Engineer: The target is the DUF1659 domain-containing protein from Dialister.

Target sequence: MMAVSKSVEKTRLLVRVENTDGSLKNLAFNNIRESASDEELLHAGKAIAGLQVKALDSLRRSDVAVLTDGD

Starting binder sequence: SKESEKLLKELEAAVKKGDKLAILRLLRRLHEMAEDDEKKMKRIMEKAMKYFSKGGGKAQEKLKEYAAMLGVFAKEAFEKLEEQEKEQQ

Modelled complex:
Amino acid sequence: MMAVSKSVEKTRLLVRVENTDGSLKNLAFNNIRESASDEELLHAGKAIAGLQVKALDSLRRSDVAVLTDGD
Amino acid sequence: SKESEKLLKELEAAVKKGDKLAILRLLRRLHEMAEDDEKKMKRIMEKAMKYFSKGGGKAQEKLKEYAAMLGVFAKEAFEKLEEQEKEQQ
């Protein structure tokens, strides 16, 4: 098997923001368009933090993908 | 369309006021206009970028971020953000 196909089934965005007391809050968004680029996700995460009036601590993209034999 | 231009004008006003619930509501309405059609969503995002290209650097940057939300999130994400904003107020 020389070729492997990867098909993303689900993309999740995890936005971590910092509260004014220094504690961290995680926001999870499960229904992200799979075709979204990392740049688009970064911009969207910054928008979310701004609407929460909180500092963006980190942004994580999580993909669940099916791997198949790409005959 | 003239409807999307009207909503974009309202969005600009809401951004200038810092009215977060209005921003989220307008983003959801713009998202609904695309009807889950990626091509329509791309056109709305491009129109938004062009419409606000003449704004100050900070305003334009914020609108780029909101355009990214339109292209990335499904409808329920906007509902989640609206609920969280209501709870904070």

Analyst: All the structures and effects on binding discussed here are computed predictions, not measurements.

Engineer: What do E35G and K42R do to the starting binder?

Analyst: They are predicted to be tolerated, with no real gain, so the parent stays as it is. Binder position 35 has no steady contact either way. R42 gains a hydrogen bond to target S35, while binder E76 loses its hold on target N31, and these changes may cancel.

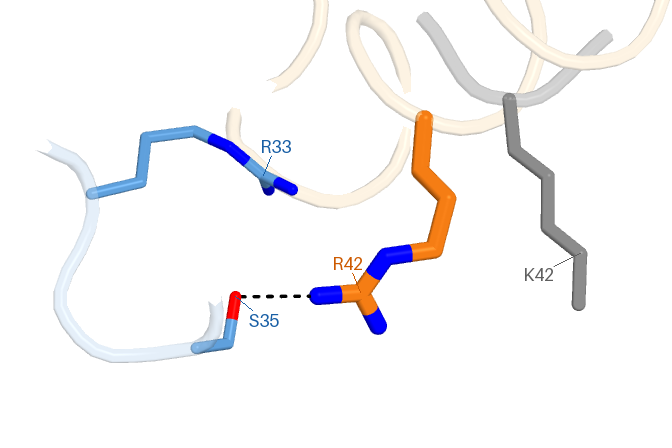
Binder K42R beside target R33 and S35, with the old side chain gray, the new one orange and target residues blue. Here and below, any dashes link polar atoms that lie close in one sampled model; some don't hold up in repeat predictions, and the text doesn't count them.

Engineer: What about V72W with Q84N?

Analyst: That mutant is predicted to bind far more weakly. The parent's V72 nestles among target I32, E40, L41 and A44, whereas its Q84 only grazes target L27 and Q52. The mutant cannot be placed reliably, but tryptophan is plausibly too large for the valine's site.

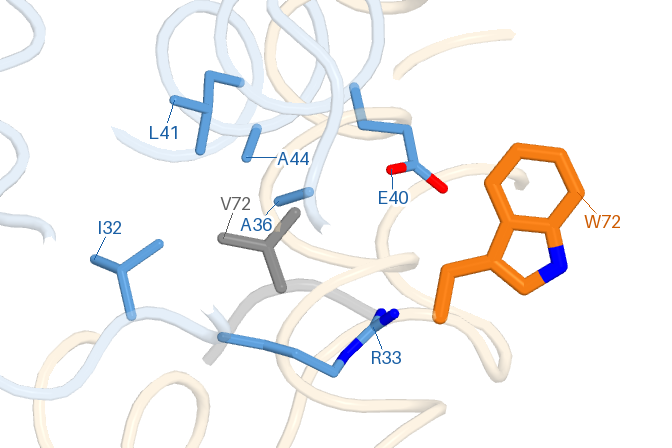
Binder V72W, overlaid on the parent's pose, among target I32, E40, L41 and A44.

Engineer: And K20Y with E38T?

Analyst: The predicted effect is negative. Binder K20 lies against target L51 and V53, and binder E38 forms a salt bridge with target R33. Threonine cannot supply that charge pairing, which may matter, though the mutant's contacts are uncertain and tyrosine could share the blame.

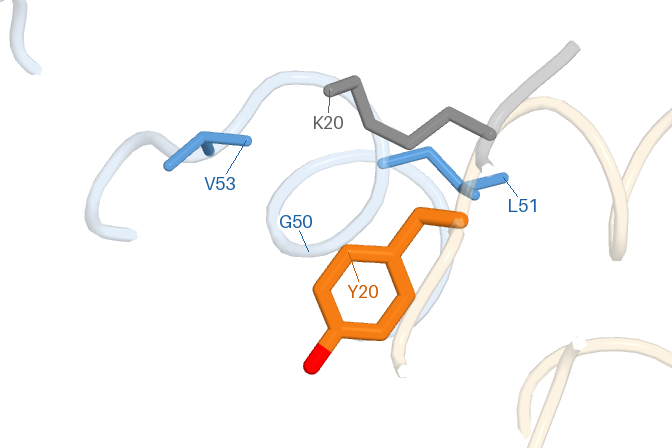
Binder K20Y, overlaid on the parent's pose, near target G50, L51 and V53.

Engineer: How do E65K and L81V fare?

Analyst: They are predicted to be damaging. Binder E65 rests on target K46 and A47, and binder L81 on target F29 and I48. No dependable pose emerges, but lysine would put like charges together, and valine may be too short to cover the hydrophobic patch.

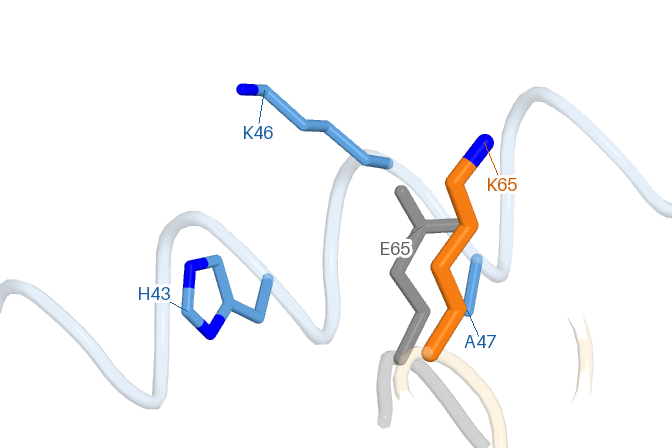
Binder E65K beside target H43, K46 and A47.

Engineer: Suppose E65Q comes with M69F.

Analyst: Weaker binding is predicted. Glutamine removes a negative charge beside target K46, while phenylalanine replaces a flexible methionine lying over target A44, A47 and L51. With the new contacts unresolved, neither substitution can be singled out.

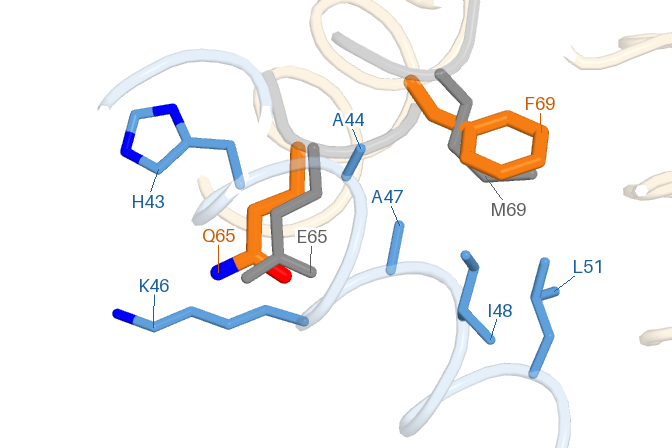
Binder M69F and E65Q near target A44, K46, A47, I48 and L51.

Engineer: What happens with E61Q and E76R?

Analyst: The predicted effect is strongly negative. Binder E61 has no lasting contact, but E76 packs against and hydrogen-bonds to target N31. A long, positive arginine might be unwelcome near target R33, although there is no reliable mutant pose to confirm that.

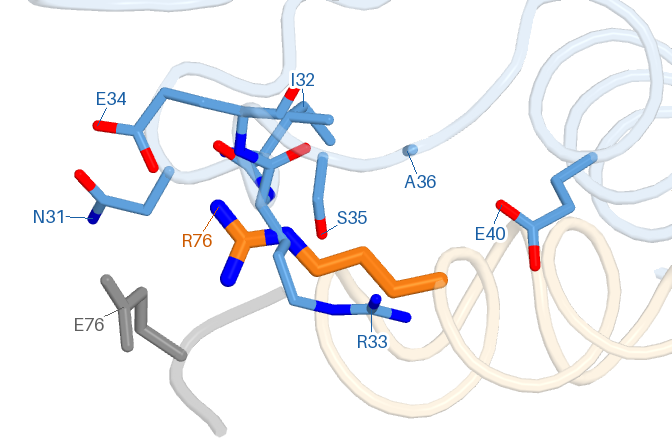
Binder E76R, overlaid on the parent's pose, near target N31, R33 and E34.

Engineer: What do F73W and L81F give?

Analyst: A mutant predicted to bind much more weakly. Binder F73 sits in a hydrophobic hollow formed by target L13, F29, I32, A44 and I48, and binder L81 shares part of that surface. Enlarging both neighbours may overcrowd it, but where the new rings would settle is unclear.

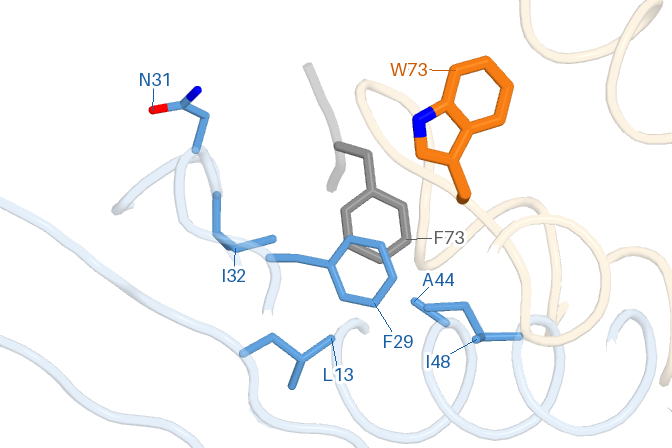
Binder F73W, overlaid on the parent's pose, among target L13, F29, I32 and I48.

Engineer: And A68M together with G71P?

Analyst: This pair is predicted to be damaging. The small binder A68 fits against target H43 and A44, and the backbone of binder G71 hydrogen-bonds to target R33. Methionine adds bulk and proline restricts the backbone, but without a trustworthy pose the cause stays open.

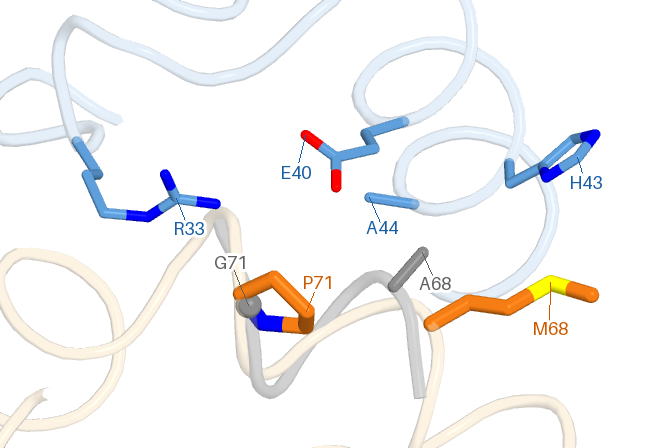
Binder A68M and G71P beside target R33, E40, H43 and A44.

Engineer: What about G71P with E76G?

Analyst: That mutant is predicted to bind more tightly, and it becomes the parent. P71 and G76 give up the hydrogen bonds to target R33 and N31, respectively, and only brush those residues. Other binder residues take over: D36 forms a salt bridge with R33, and the backbones of F73 and K75 bond to R33 and N31. Some packing on target L41, H43 and L51 is lost. The binder may be settling differently along this target loop, though neither substitution can be credited alone.

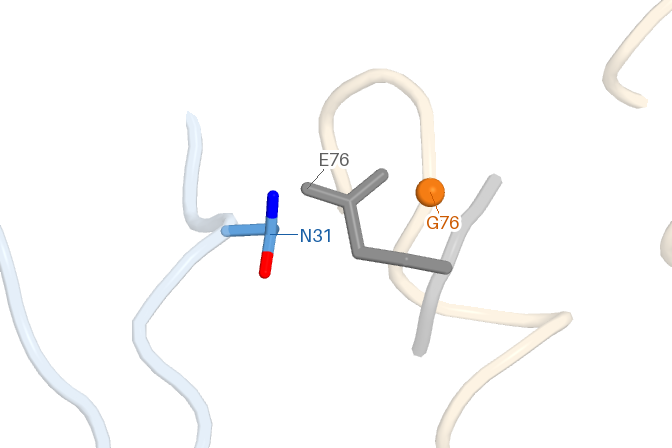
Binder E76G beside target N31.

Engineer: On that parent, what do K47R and L81H do?

Analyst: They are predicted to be severely damaging. Binder K47 makes no steady contact, while L81 covers target F29 and I48. The mutant's placement is uncertain, but a polar histidine probably suits that greasy surface poorly.

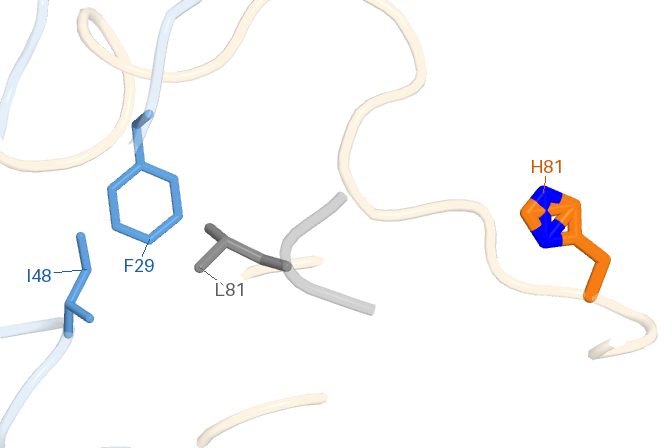
Binder L81H, overlaid on the parent's pose, beside target F29 and I48.

Engineer: How about V72D and A77S?

Analyst: Far weaker binding is predicted, with no clear pose. Binder V72 packs against target E40 and A44 and shares a backbone hydrogen bond with target R33, while binder A77 just skims target N31. Aspartate would bring a negative charge into a largely nonpolar site beside E40, the likelier problem.

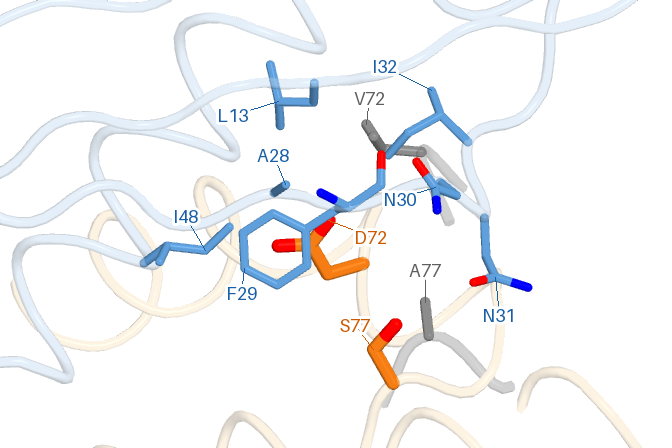
Binder V72D and A77S, overlaid on the parent's pose, near target F29, N31 and I32.

Engineer: And V72M with A77Q at those positions?

Analyst: The predicted effect is again strongly negative. Methionine keeps position 72 hydrophobic but is longer and unbranched, and glutamine adds bulk near target N31. Shape may therefore matter as well as polarity, though the new contacts cannot be assigned.

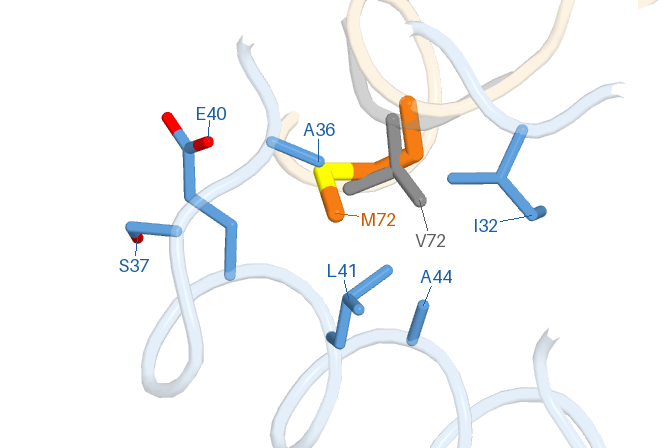
Binder V72M among target I32, E40, L41 and A44.

Engineer: What comes of combining K9D, K20F, K42M and V72D?

Analyst: The combination is predicted to be highly damaging. In the parent, K9 has no stable contact, K20 lies on target L51 and bonds to its backbone, and K42 grazes target E40. The mutant has no credible pose. Aspartate at 72 is again a suspect, but it is not isolated.

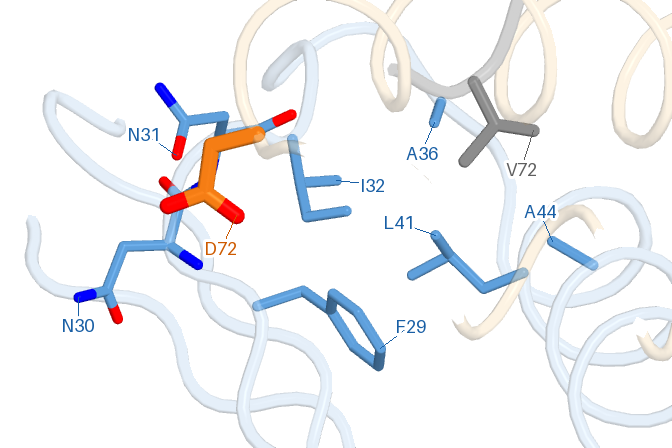
Binder V72D, overlaid on the parent's pose, near target I32, L41 and A44.

Engineer: What about M45Y and E85I?

Analyst: They are predicted to be advantageous, and both are carried forward. Binder position 45 has no steady contact before or after. Binder E85 hardly reaches target Q52, whereas I85 packs against target L51, as binder L24 and M69 now do. Binder A68 regains target H43, though binder F73 loses target F29. Better hydrophobic cover of L51 is a plausible explanation, without excluding a role for the tyrosine.

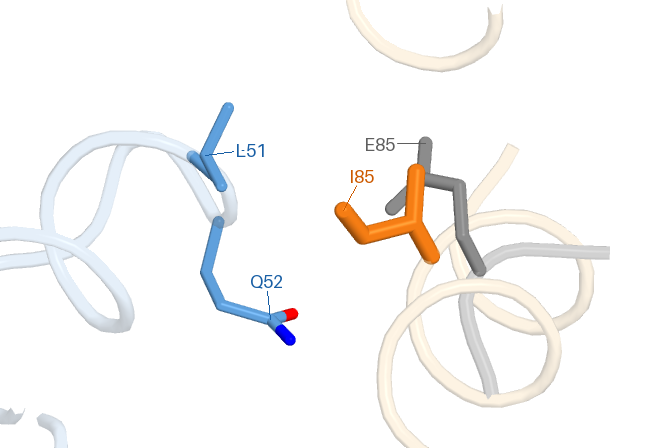
Binder E85I beside target L51 and Q52.

Engineer: How does a mutant with E35G, K42R, M69F and K80Q compare?

Analyst: The predicted effect is positive, making this the new parent. F69 keeps methionine's contacts with target A44, A47 and L51 and adds I48, so the ring seems to suit this nonpolar helix face. R42 forms a salt bridge with target E40, where lysine had no steady contact. Q80 turns a glancing contact into a hydrogen bond to the target A28 backbone and leans on target F29, while G35 only brushes target R33.

Binder A68 and P71 also gain packing, although binder E65 loses target A47 and binder K75 loses its bond to target N31. Three of these substitutions appeared earlier in mutants that brought no gain, so either Q80 or the changed surroundings may matter.

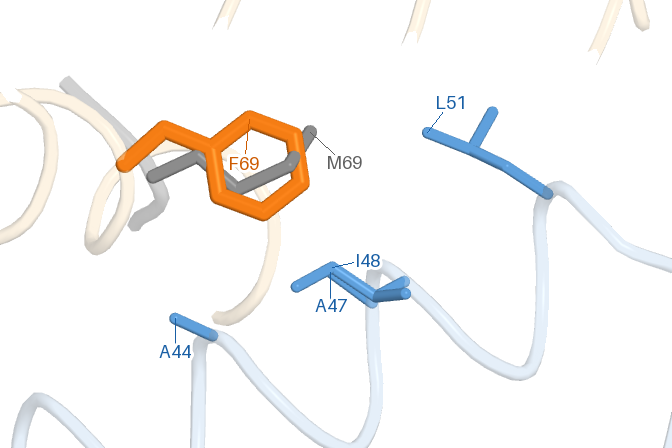
Binder M69F against target A44, A47, I48 and L51.

Engineer: What do F73L and A74G do?

Analyst: The mutant is predicted to bind more weakly. Binder F73 packs against target I32 and I48, with a backbone bond to target R33, but L73 makes only faint contacts. G74 keeps the backbone bond to target N31 yet loses alanine's packing there. The smaller side chains probably leave this site underfilled.

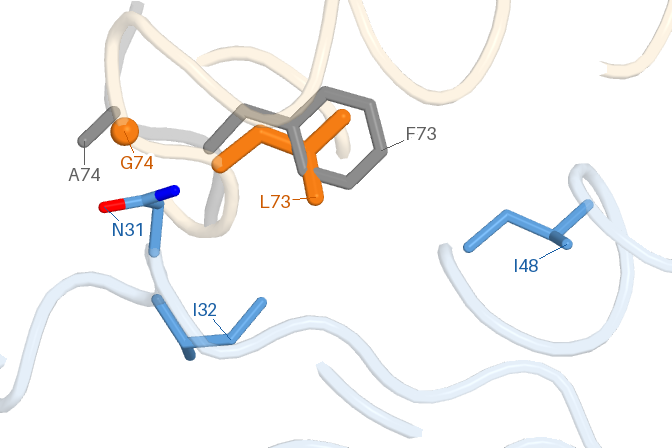
Binder F73L and A74G near target N31, I32 and I48.

Engineer: And V72M with G76N?

Analyst: They are predicted to be very damaging. M72 keeps the backbone bond to target R33 and trades target E40 for L13, while N76 gains a hydrogen bond to target N31. However, binder F73 loses target I48, and binder Q84 loses its bond to target Q52. Methionine may displace the neighbouring ring, but the contacts do not fully explain so large an effect.

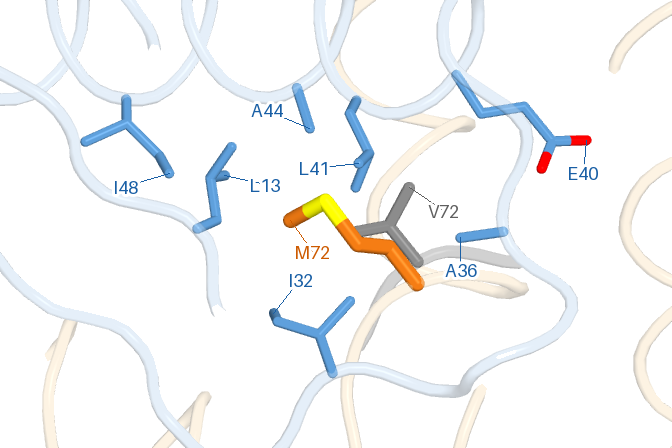
Binder V72M among target L13, I32, L41, A44 and I48.

Engineer: What about Y66K, F73V, G76D and Q80N?

Analyst: Their predicted effect is negative. K66 loses most of tyrosine's contact with target A47 and L51, and V73 scarcely reaches target I32 and R33. D76 gains a hydrogen bond to target N31, and N80 preserves glutamine's contacts. The lost aromatic packing seems to outweigh the added polar contact.

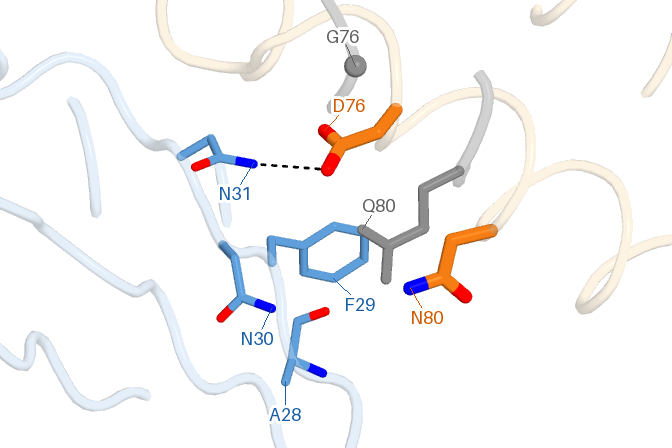
Binder Q80N and G76D beside target A28, F29, N30 and N31.

Engineer: How do K20M, E38Y, Y66L and A77W fare?

Analyst: Much weaker binding is predicted. M20 and L66 keep their predecessors' packing partners. Y38 swaps a hydrogen bond to target S35 for packing on target R33 and S35, and W77 only grazes target N31, where alanine fitted closely. Binder A68, L81 and Q88 lose interactions with target E40, L51 and Q52, respectively, suggesting that added bulk shifts the interface.

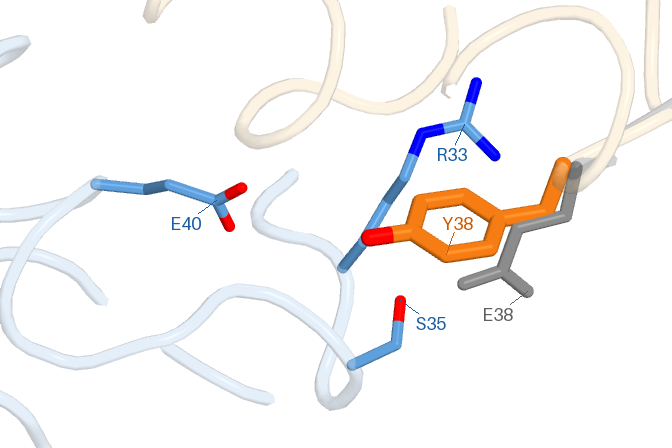
Binder E38Y near target R33, S35 and E40.

Engineer: Which design is best overall?

Analyst: The one carrying E35G, K42R, M45Y, M69F, G71P, E76G, K80Q and E85I. It is predicted to bind far more tightly than the starting binder, and its interface is modelled with confidence.

Final binder sequence: SKESEKLLKELEAAVKKGDKLAILRLLRRLHEMAGDDEKKMRRIYEKAMKYFSKGGGKAQEKLKEYAAFLPVFAKGAFEQLEEQIKEQQ

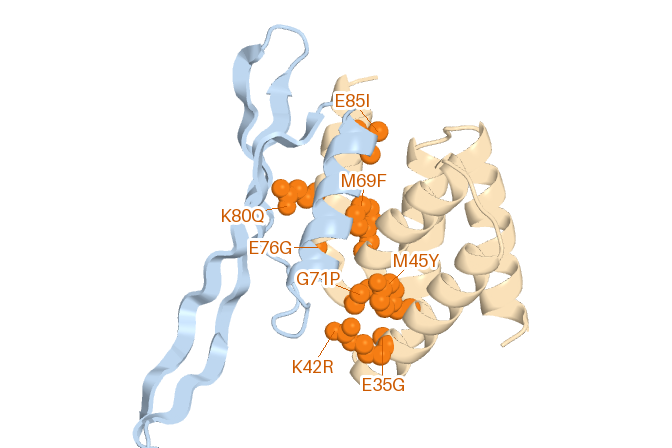
The final complex, with the target pale blue, the binder pale orange and side chains that differ from the start as orange spheres.

Engineer: So what does this target want from a binder?

Analyst: The predictions favor closely fitted hydrophobic packing beside backbone hydrogen bonds. Binder positions 72 to 74 supply those bonds to target N31 and R33, with a compact valine preferred at 72 and phenylalanine at 73 against target I32 and I48. Aromatic binder Y66 and F69 cover the target helix around A47 and L51, and aliphatic L81 and I85 extend that cover, with L81 reaching target F29.

Around this core, the favored binder has R42 paired with target E40, Q80 bonded to the target A28 backbone, and Q84 and Q88 bonded to target Q52. It keeps small alanines at 68, 74 and 77, and combines proline at 71 with glycine at 76.

The predictions disfavor mutants with charge or extra bulk at 72, larger or smaller residues at 73, or valine, histidine or phenylalanine at 81. Because the substitutions come in groups, these preferences are inferences, but they favor preserving the fit of the core over adding a hydrogen bond at its expense.